The starting design was a 74-residue minibinder that laid two helices against a molybdopterin biosynthesis protein from Clostridium.

Target sequence: MDSIKFSILTLDYKLDRNDKELTGKIIYDYIKEKSLNVLDYSTIKEDKDAIKEKLIYLCEELKSDVVLTNGGTGFSKRDVMPEATLEVIEKQIPGFSEIIRCKTYDMTKEAILYRGISGIRNKSIIINLDGRPNYIRQSLDLIIGPLIYGVKILKESVSDSIIEKIVNCKQ

Starting binder sequence: SLEELIERQHELLDAMFELMEELYALEEEAEEQGENPDPEIVRQIAITRAQIERAEAEQNEVREEIREEVEAED

Computed backbone of the complex, before any changes:
């Protein structure tokens, strides 16, 4: 059975590590509660080049269908997750971040400061989540259905004949 | 099989998060005790950290097996 494979990337901001690991556990538990697969959970230091290398690895080497990132979407100098993500995606999917920001704003006006982005690399979807523990489950509830659908669309282009049909329909 | 490797990864992650919760609780207790926490708490912190390091090492081995399994399927 083809099941969707999730990878979770958490930034290890500093050694008071609790908040980022708490949000990472919430994300992990959420995916498991939906009977979905977690292929990898990784914590890395907040370094732009390390983030880019890890995102590429998760997409191309580990063949993740979805990469959910946690951390690095704020205003500090070290908050570079969106910038690293932008450099490795091939197409943006603005709607995921837009709905997260908009609906979280109903709960807290600080959501306007969230800088996360989402996009496609090869057959993977990368989503920068808002790493605040109090809002992460709502964000996942908002996006999980469309996300699963989007992954299925990407995976259906695995043969030349399927790809050719898609290209011809665009014309 | 990839399914068996993913199940193994889930088992390791479940265990790892339990250990992290234990570590967090111990570290909070030590912090509440100030500069000279109970030596038993300090020892439990060290044991729990060692357990986490072993779980991380095993997770890394499973991750490499997953990568190899996915590559072989391509």
């Amino acid at each position: 059975m083809d099941s969707i494979k999730f990878s979770i990337l958490t930034l290890d901001y500093k050694l008071d590590r609790n908040d980022k690991e708490l949000t990472g556990k919430i994300i992990y538990d959420y995916i498991k509660e939906k009977s979905l697969n977690v292929l990898d959970y990784s914590t890395i230091k907040e370094d732009k080049d390390a983030i880019k290398e890890k995102l590429i690895y998760l997409c191309e080497e580990l063949k993740s269908d979805v990469v959910l990132t946690n951390g690095g979407t704020g205003f500090s100098k070290r908050d570079v997750m969106p910038e690293a993500t932008l450099e490795v995606i091939e197409k943006q999917i603005p709607g995921f971040s837009e709905i997260i920001r908009c609906k979280t704003y109903d709960m807290t006006k600080e959501a306007i400061l969230y800088r996360g982005i989402s996009g496609i690399r090869n057959k993977s979807i990368i989503i920068n989540l808002d790493g605040r523990p109090n809002y992460i489950r709502q964000s996942l509830d908002l996006i999980i259905g469309p996300l699963i659908y989007g992954v299925k669309i990407l995976k259906e282009s695995v043969s030349d004949s399927i790809i050719e049909k898609i290209v011809n329909c665009k014309q | 099989s990839l399914e068996e490797l993913i199940e193994r990864q889930h088992e390791l992650l479940d265990a790892m998060f339990e250990l992290m919760e234990e570590l967090y609780a111990l570290e909070e207790e030590a912090e509440e005790q100030g500069e000279n926490p109970d030596p038993e708490i300090v020892r439990q912190i060290a044991i729990t950290r060692a357990q986490i390091e072993r779980a991380e090492a095993e997770q890394n081995e499973v991750r490499e097996e997953i990568r190899e399994e996915v590559e072989a399927e391509d």

On the binder's first helix, L13, D14 and F17 gathered around target Y28, with L13 and F17 also touching target Y41, while H10 hydrogen-bonded to the target backbone. On the second helix, R63, R67 and D74 formed salt bridges with target D40, E61 and K63, respectively. All structures, and all verdicts on whether a replacement changed binding, came from computation rather than measurement.

## Mutant 1: F17→Y and R63→D

Together, F17→Y and R63→D likely disfavored complex formation, by a large predicted margin. Binder F17 had rested against target G24, K25, Y28 and Y41, and binder R63 had paired with target D40. The mutant could not be placed reliably, so its contacts were unknown. An aspartate facing D40 would plausibly be repelled, but the effects of the two replacements could not be separated.

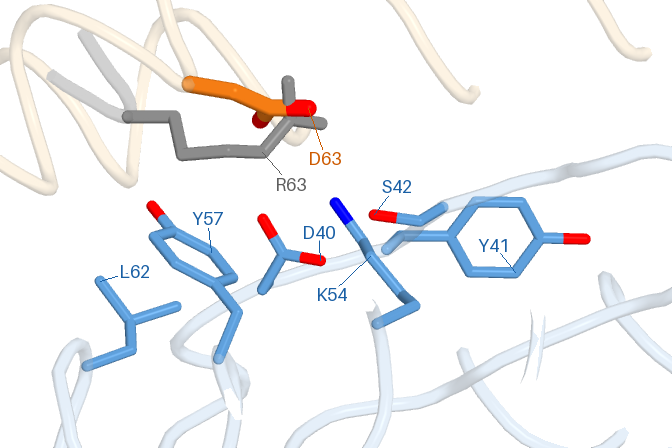
R63→D beside target D40, K54, Y57 and L62, with the old side chain in gray, the new one in orange and target residues in blue. Only one of the repeated predictions is pictured each time, with dashes for its possible hydrogen bonds; only those that persist from model to model count as bonds in the text.

## Mutant 2: M20→L and V70→I

The mutant carrying M20→L and V70→I showed roughly unchanged predicted affinity and was not kept. Position 20, on the binder's first helix, only grazed target E21 with either side chain. On the second helix, I70 kept valine's contact with target K63 and also reached L39 and L62. Binder I66 lost its hold on L62, however, so the nonpolar packing may simply have been redistributed.

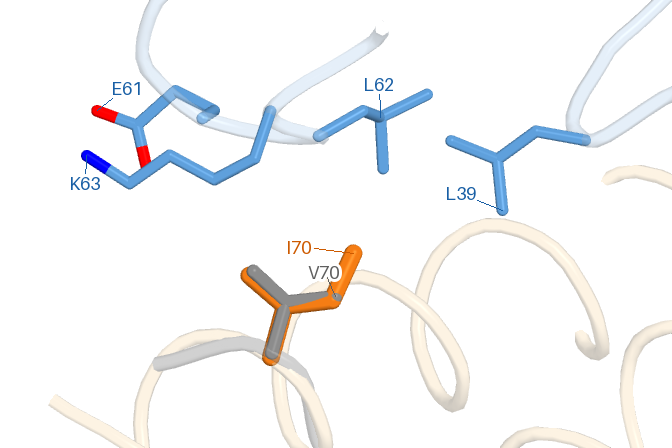
V70→I beside target L39, L62 and K63.

## Mutant 3: E21→K

When E21→K was introduced, the modelled complex was about as tight as before. Binder E21, on the first helix, had formed a salt bridge with target K25, whereas lysine found no lasting partner. That a charge reversal was tolerated suggests the pair contributed little, as is common for salt bridges exposed to water. The starting design remained the running best.

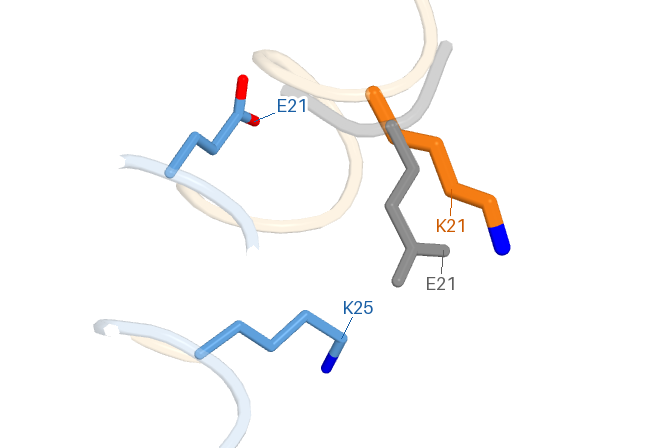
Binder E21→K beside target E21 and K25.

## Mutant 4: Q59→K

Applied to the running best, Q59→K favored predicted binding. Glutamine at this second-helix position had hydrogen-bonded to the backbone of target Y41. Lysine preserved that bond and added a salt bridge with target D40, while binder R63 gained a hydrogen bond to target Y57. The benefit probably came from bringing more positive charge to D40 without giving up the backbone contact. This mutant became the running best.

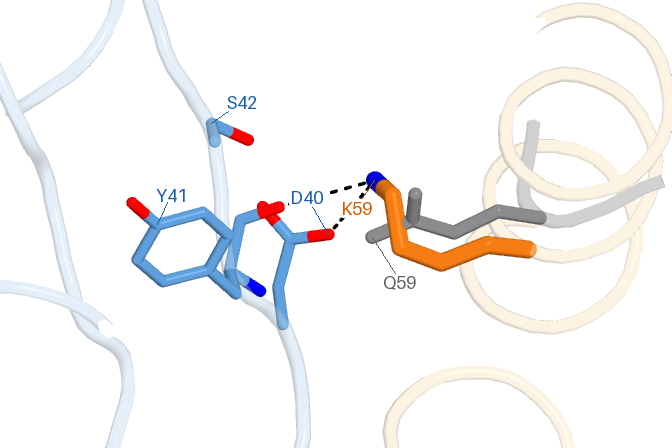
Q59→K beside target D40, Y41 and S42.

## Mutant 5: F17→W

For this binder, F17→W was predicted to hinder binding, and it was dropped. Tryptophan still lay against target K25, Y28 and Y41 but no longer touched G24. Further along the first helix, binder I6 and Q9 lost their contacts with target L39, with Q9 bonding to the backbone of V38 instead. The larger ring may have fitted less closely and nudged the helix.

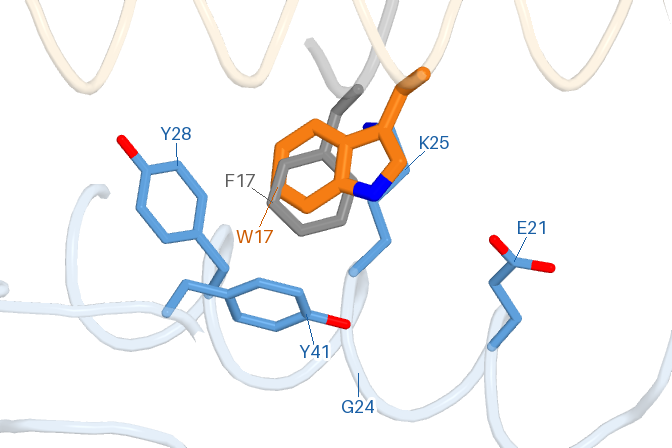
F17→W beside target G24, K25, Y28 and Y41.

## Mutant 6: H10→Y and L13→M

The pairing of H10→Y and L13→M was predicted to disfavor complex formation strongly. On the first helix, Y10 kept histidine's backbone hydrogen bonds and added one to target L36, but traded packing against N37 for Y28. Binder M13 retained target Y28 and Y41 while losing the contact leucine made with V38 in the running best. Binder F17 also slipped from target G24, and binder E21 from K25. The helix may have been seated less well, though neither replacement could be blamed alone. Both were discarded.

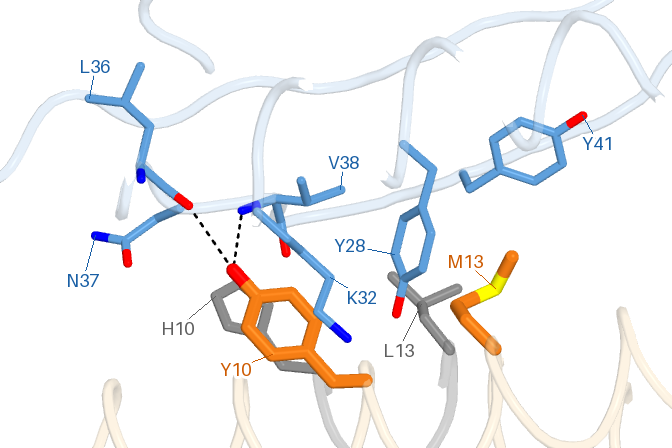
H10→Y and L13→M beside target Y28, K32, L36, V38 and Y41.

## Mutant 7: R63→F

R63→F brought a large loss of predicted affinity. Phenylalanine occupied arginine's place on the second helix, against target D40, Y57 and L62, but could form neither the salt bridge to D40 nor the hydrogen bond to Y57. Binder F17, Y24 and I66 also lost some packing. Covering a carboxylate with a nonpolar ring was probably costly, and arginine stayed.

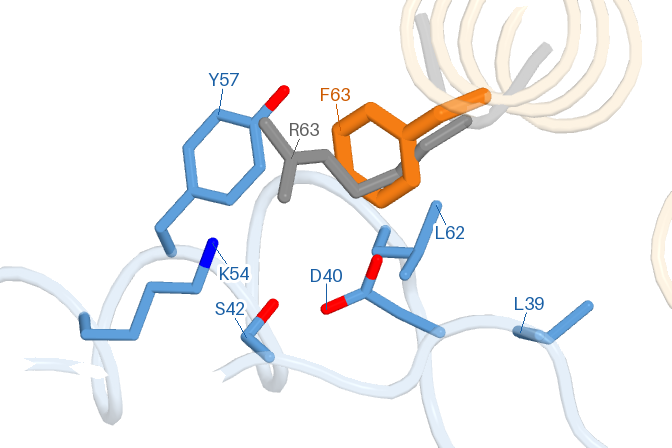
R63→F beside target D40, Y57 and L62.

## Mutant 8: D14→E

With D14→E, the computed complex was weaker. Aspartate on the first helix had touched and hydrogen-bonded to target Y28 while pairing with target K32. Glutamate lost these interactions and sat near the like charge of target D29. Although the charge was conserved, the extra methylene apparently carried the carboxylate past its partners. The running best kept D14.

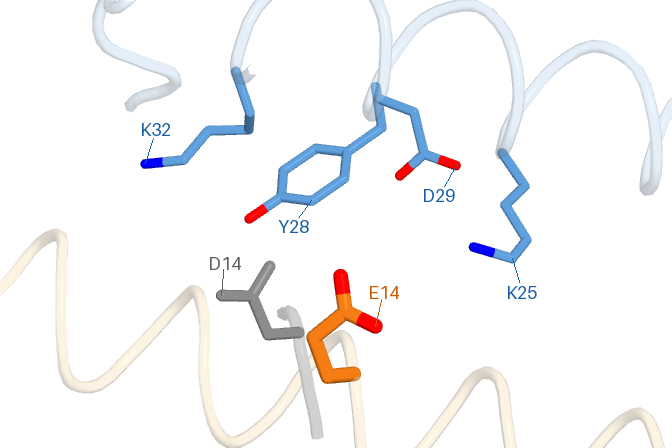
D14→E beside target Y28, D29 and K32.

## Mutant 9: L13→W

Made on the running best, L13→W heavily disfavored modelled binding and was rejected. Tryptophan kept leucine's contacts with target Y28, V38 and Y41 and extended to D40. Along the same helix, though, binder Q9 lost its bond to the backbone of target L39, and binder F17 and E21 lost packing against target G24 and K25, respectively. A bulky ring here may have propped its neighbors away from the surface.

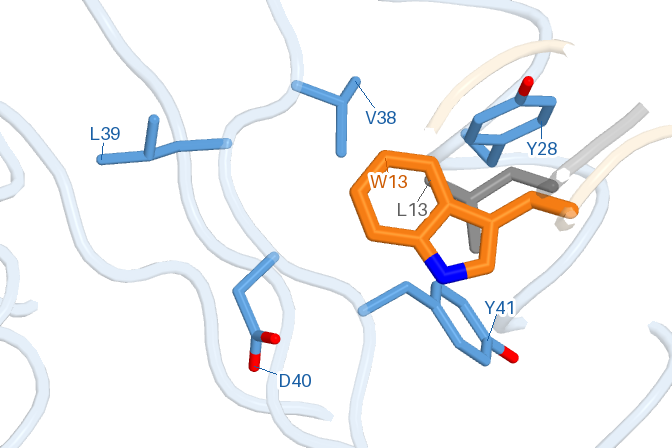
L13→W beside target Y28, V38, D40 and Y41.

## Mutant 10: R63→H

In this binder, R63→H hindered predicted binding. Histidine hydrogen-bonded to target D40 and Y57 and still touched L62, but arginine's salt bridge was gone, as was the one between binder K59 and D40. Histidine is shorter and mostly uncharged at neutral pH, so the result suggested that hydrogen bonds alone could not replace charge pairing here. The running best was unchanged.

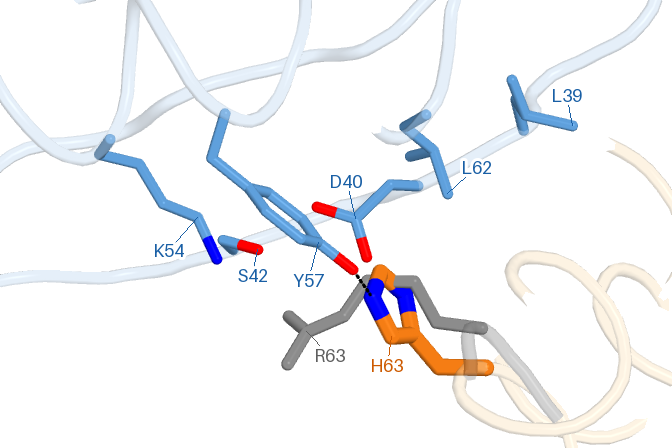
R63→H beside target D40, Y57 and L62.

## Mutant 11: Y24→H and V70→Y

Y24→H with V70→Y was computed to disfavor complex formation, and neither was kept. On the first helix, H24 maintained tyrosine's contact with target N18 and added a hydrogen bond to it. On the second, Y70 spread beyond target K63 to K5 and L62. Binder D74 lost its salt bridge with K63, and binder E71 came close to the like charge of target E61. These electrostatic costs may have outweighed the new contacts, but neither replacement was tested alone.

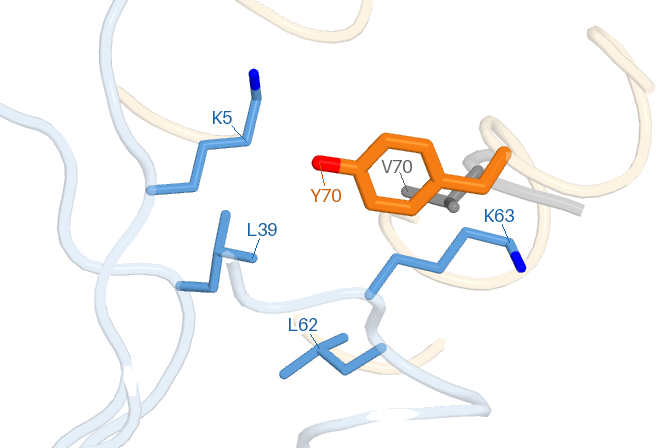
V70→Y beside target K5, L62 and K63.

## Mutant 12: Y24→I and E71→W

The mutant with Y24→I and E71→W gained predicted affinity. Binder position 24 moved from target N18 to K20 and L22, and binder M20 now also met L22. Near the end of the second helix, where E71 had lacked a stable partner, tryptophan lay against target K63 and hydrogen-bonded to the backbone of E61. Added nonpolar contact at either site could explain the gain. Both replacements joined K59 in the new running best.

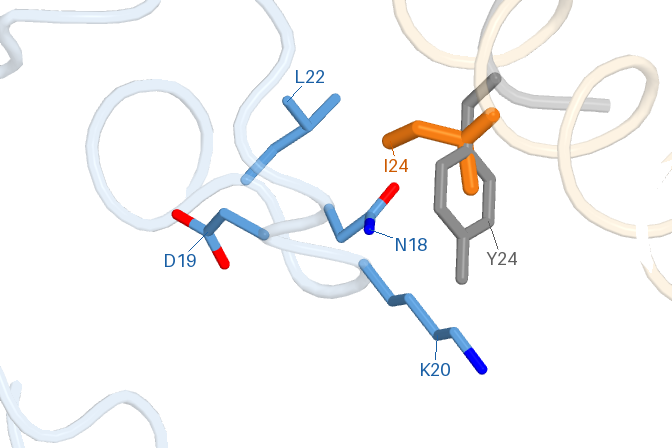
Y24→I beside target N18, K20 and L22.

## Mutant 13: L13→N and F17→M

When L13→N and F17→M were introduced, the complex was predicted to be far weaker, and both were discarded. The original first-helix residues had jointly covered target Y28 and Y41. No dependable arrangement emerged for the mutant, so there were no new contacts to explain the result. A polar amide in place of leucine, together with a flexible chain in place of a ring, plausibly dismantled the hydrophobic patch.

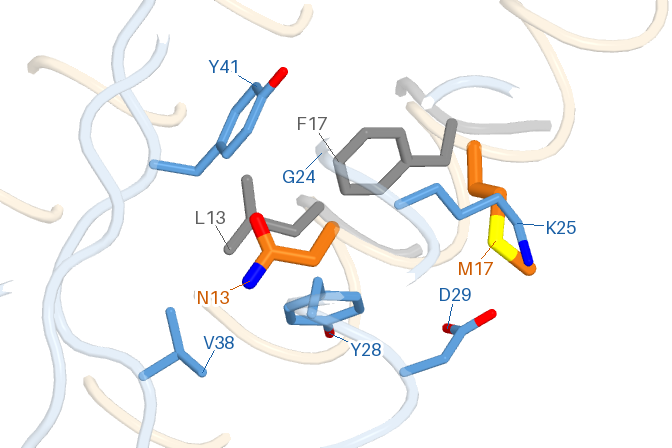
L13→N and F17→M, laid onto the earlier design's pose, beside target G24, K25, Y28 and Y41.

## Mutant 14: R63→N

Applied to the running best, R63→N disfavored computed binding. Asparagine still touched and hydrogen-bonded to target D40, but formed no salt bridge and did not reach Y57 or L62. Binder I66 and R67, on the same helix, lost packing too. Arginine was retained, and as with the other replacements here, its combination of positive charge and length seemed to be what was missed.

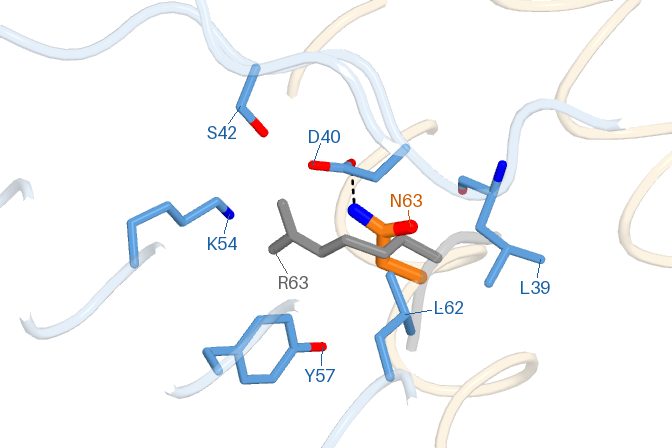
R63→N beside target D40, Y57 and L62.

## Mutant 15: E3→Q

For this binder, E3→Q was predicted to be about neutral for binding and was not carried forward. Glutamate near the start of the first helix had no persistent contact with the target, and glutamine only brushed target M1. The position probably lay too far out to matter.

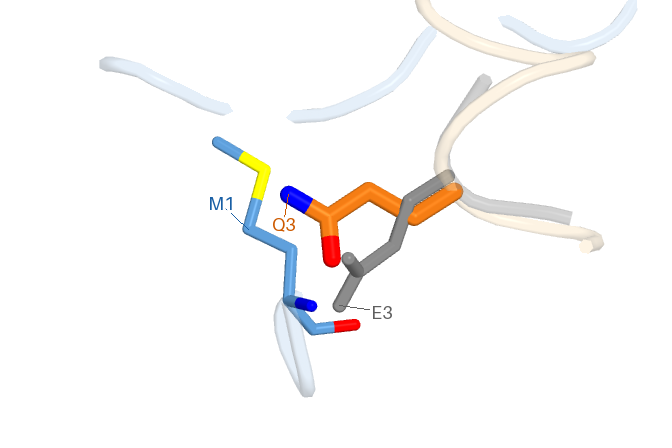
E3→Q beside target M1.

## The best design and what the target favored

The best design overall carried Y24→I, Q59→K and E71→W. It was predicted to bind better than the start, with a confidently modelled interface that also included a salt bridge from binder E28 to target K20.

Final binder sequence: SLEELIERQHELLDAMFELMEELIALEEEAEEQGENPDPEIVRQIAITRAQIERAEAEKNEVREEIREEVWAED

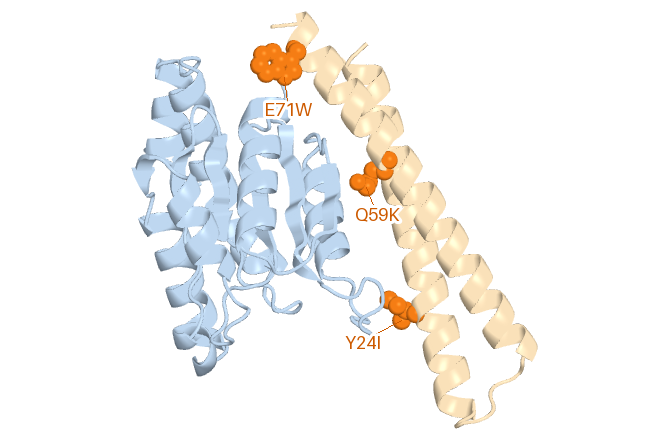
The whole final complex, with the target in pale blue, the binder in pale orange and the side chains that differ from the start as orange spheres.

On the binder's first helix, the predictions favored a closely fitted hydrophobic patch, L13 and F17, over target Y28 and Y41. Beside it they favored the short acid D14, which reached target Y28 and K32. Binder H10 held the target backbone, although its importance was never isolated. On the second helix, they favored long, positively charged side chains at 59 and 63, with lysine and arginine converging on target D40. Toward the edges, binder I24 and W71 were favored as a pair, against target K20 and L22 and target E61 and K63, respectively.

The predictions argued against tryptophan at binder positions 13 or 17, a longer acid at 14, and giving up arginine at 63. The replacements tried at 3 and 21, and the conservative pair at 20 and 70, made little difference. Extra contacts from a larger side chain generally brought no predicted benefit when established contacts elsewhere were lost.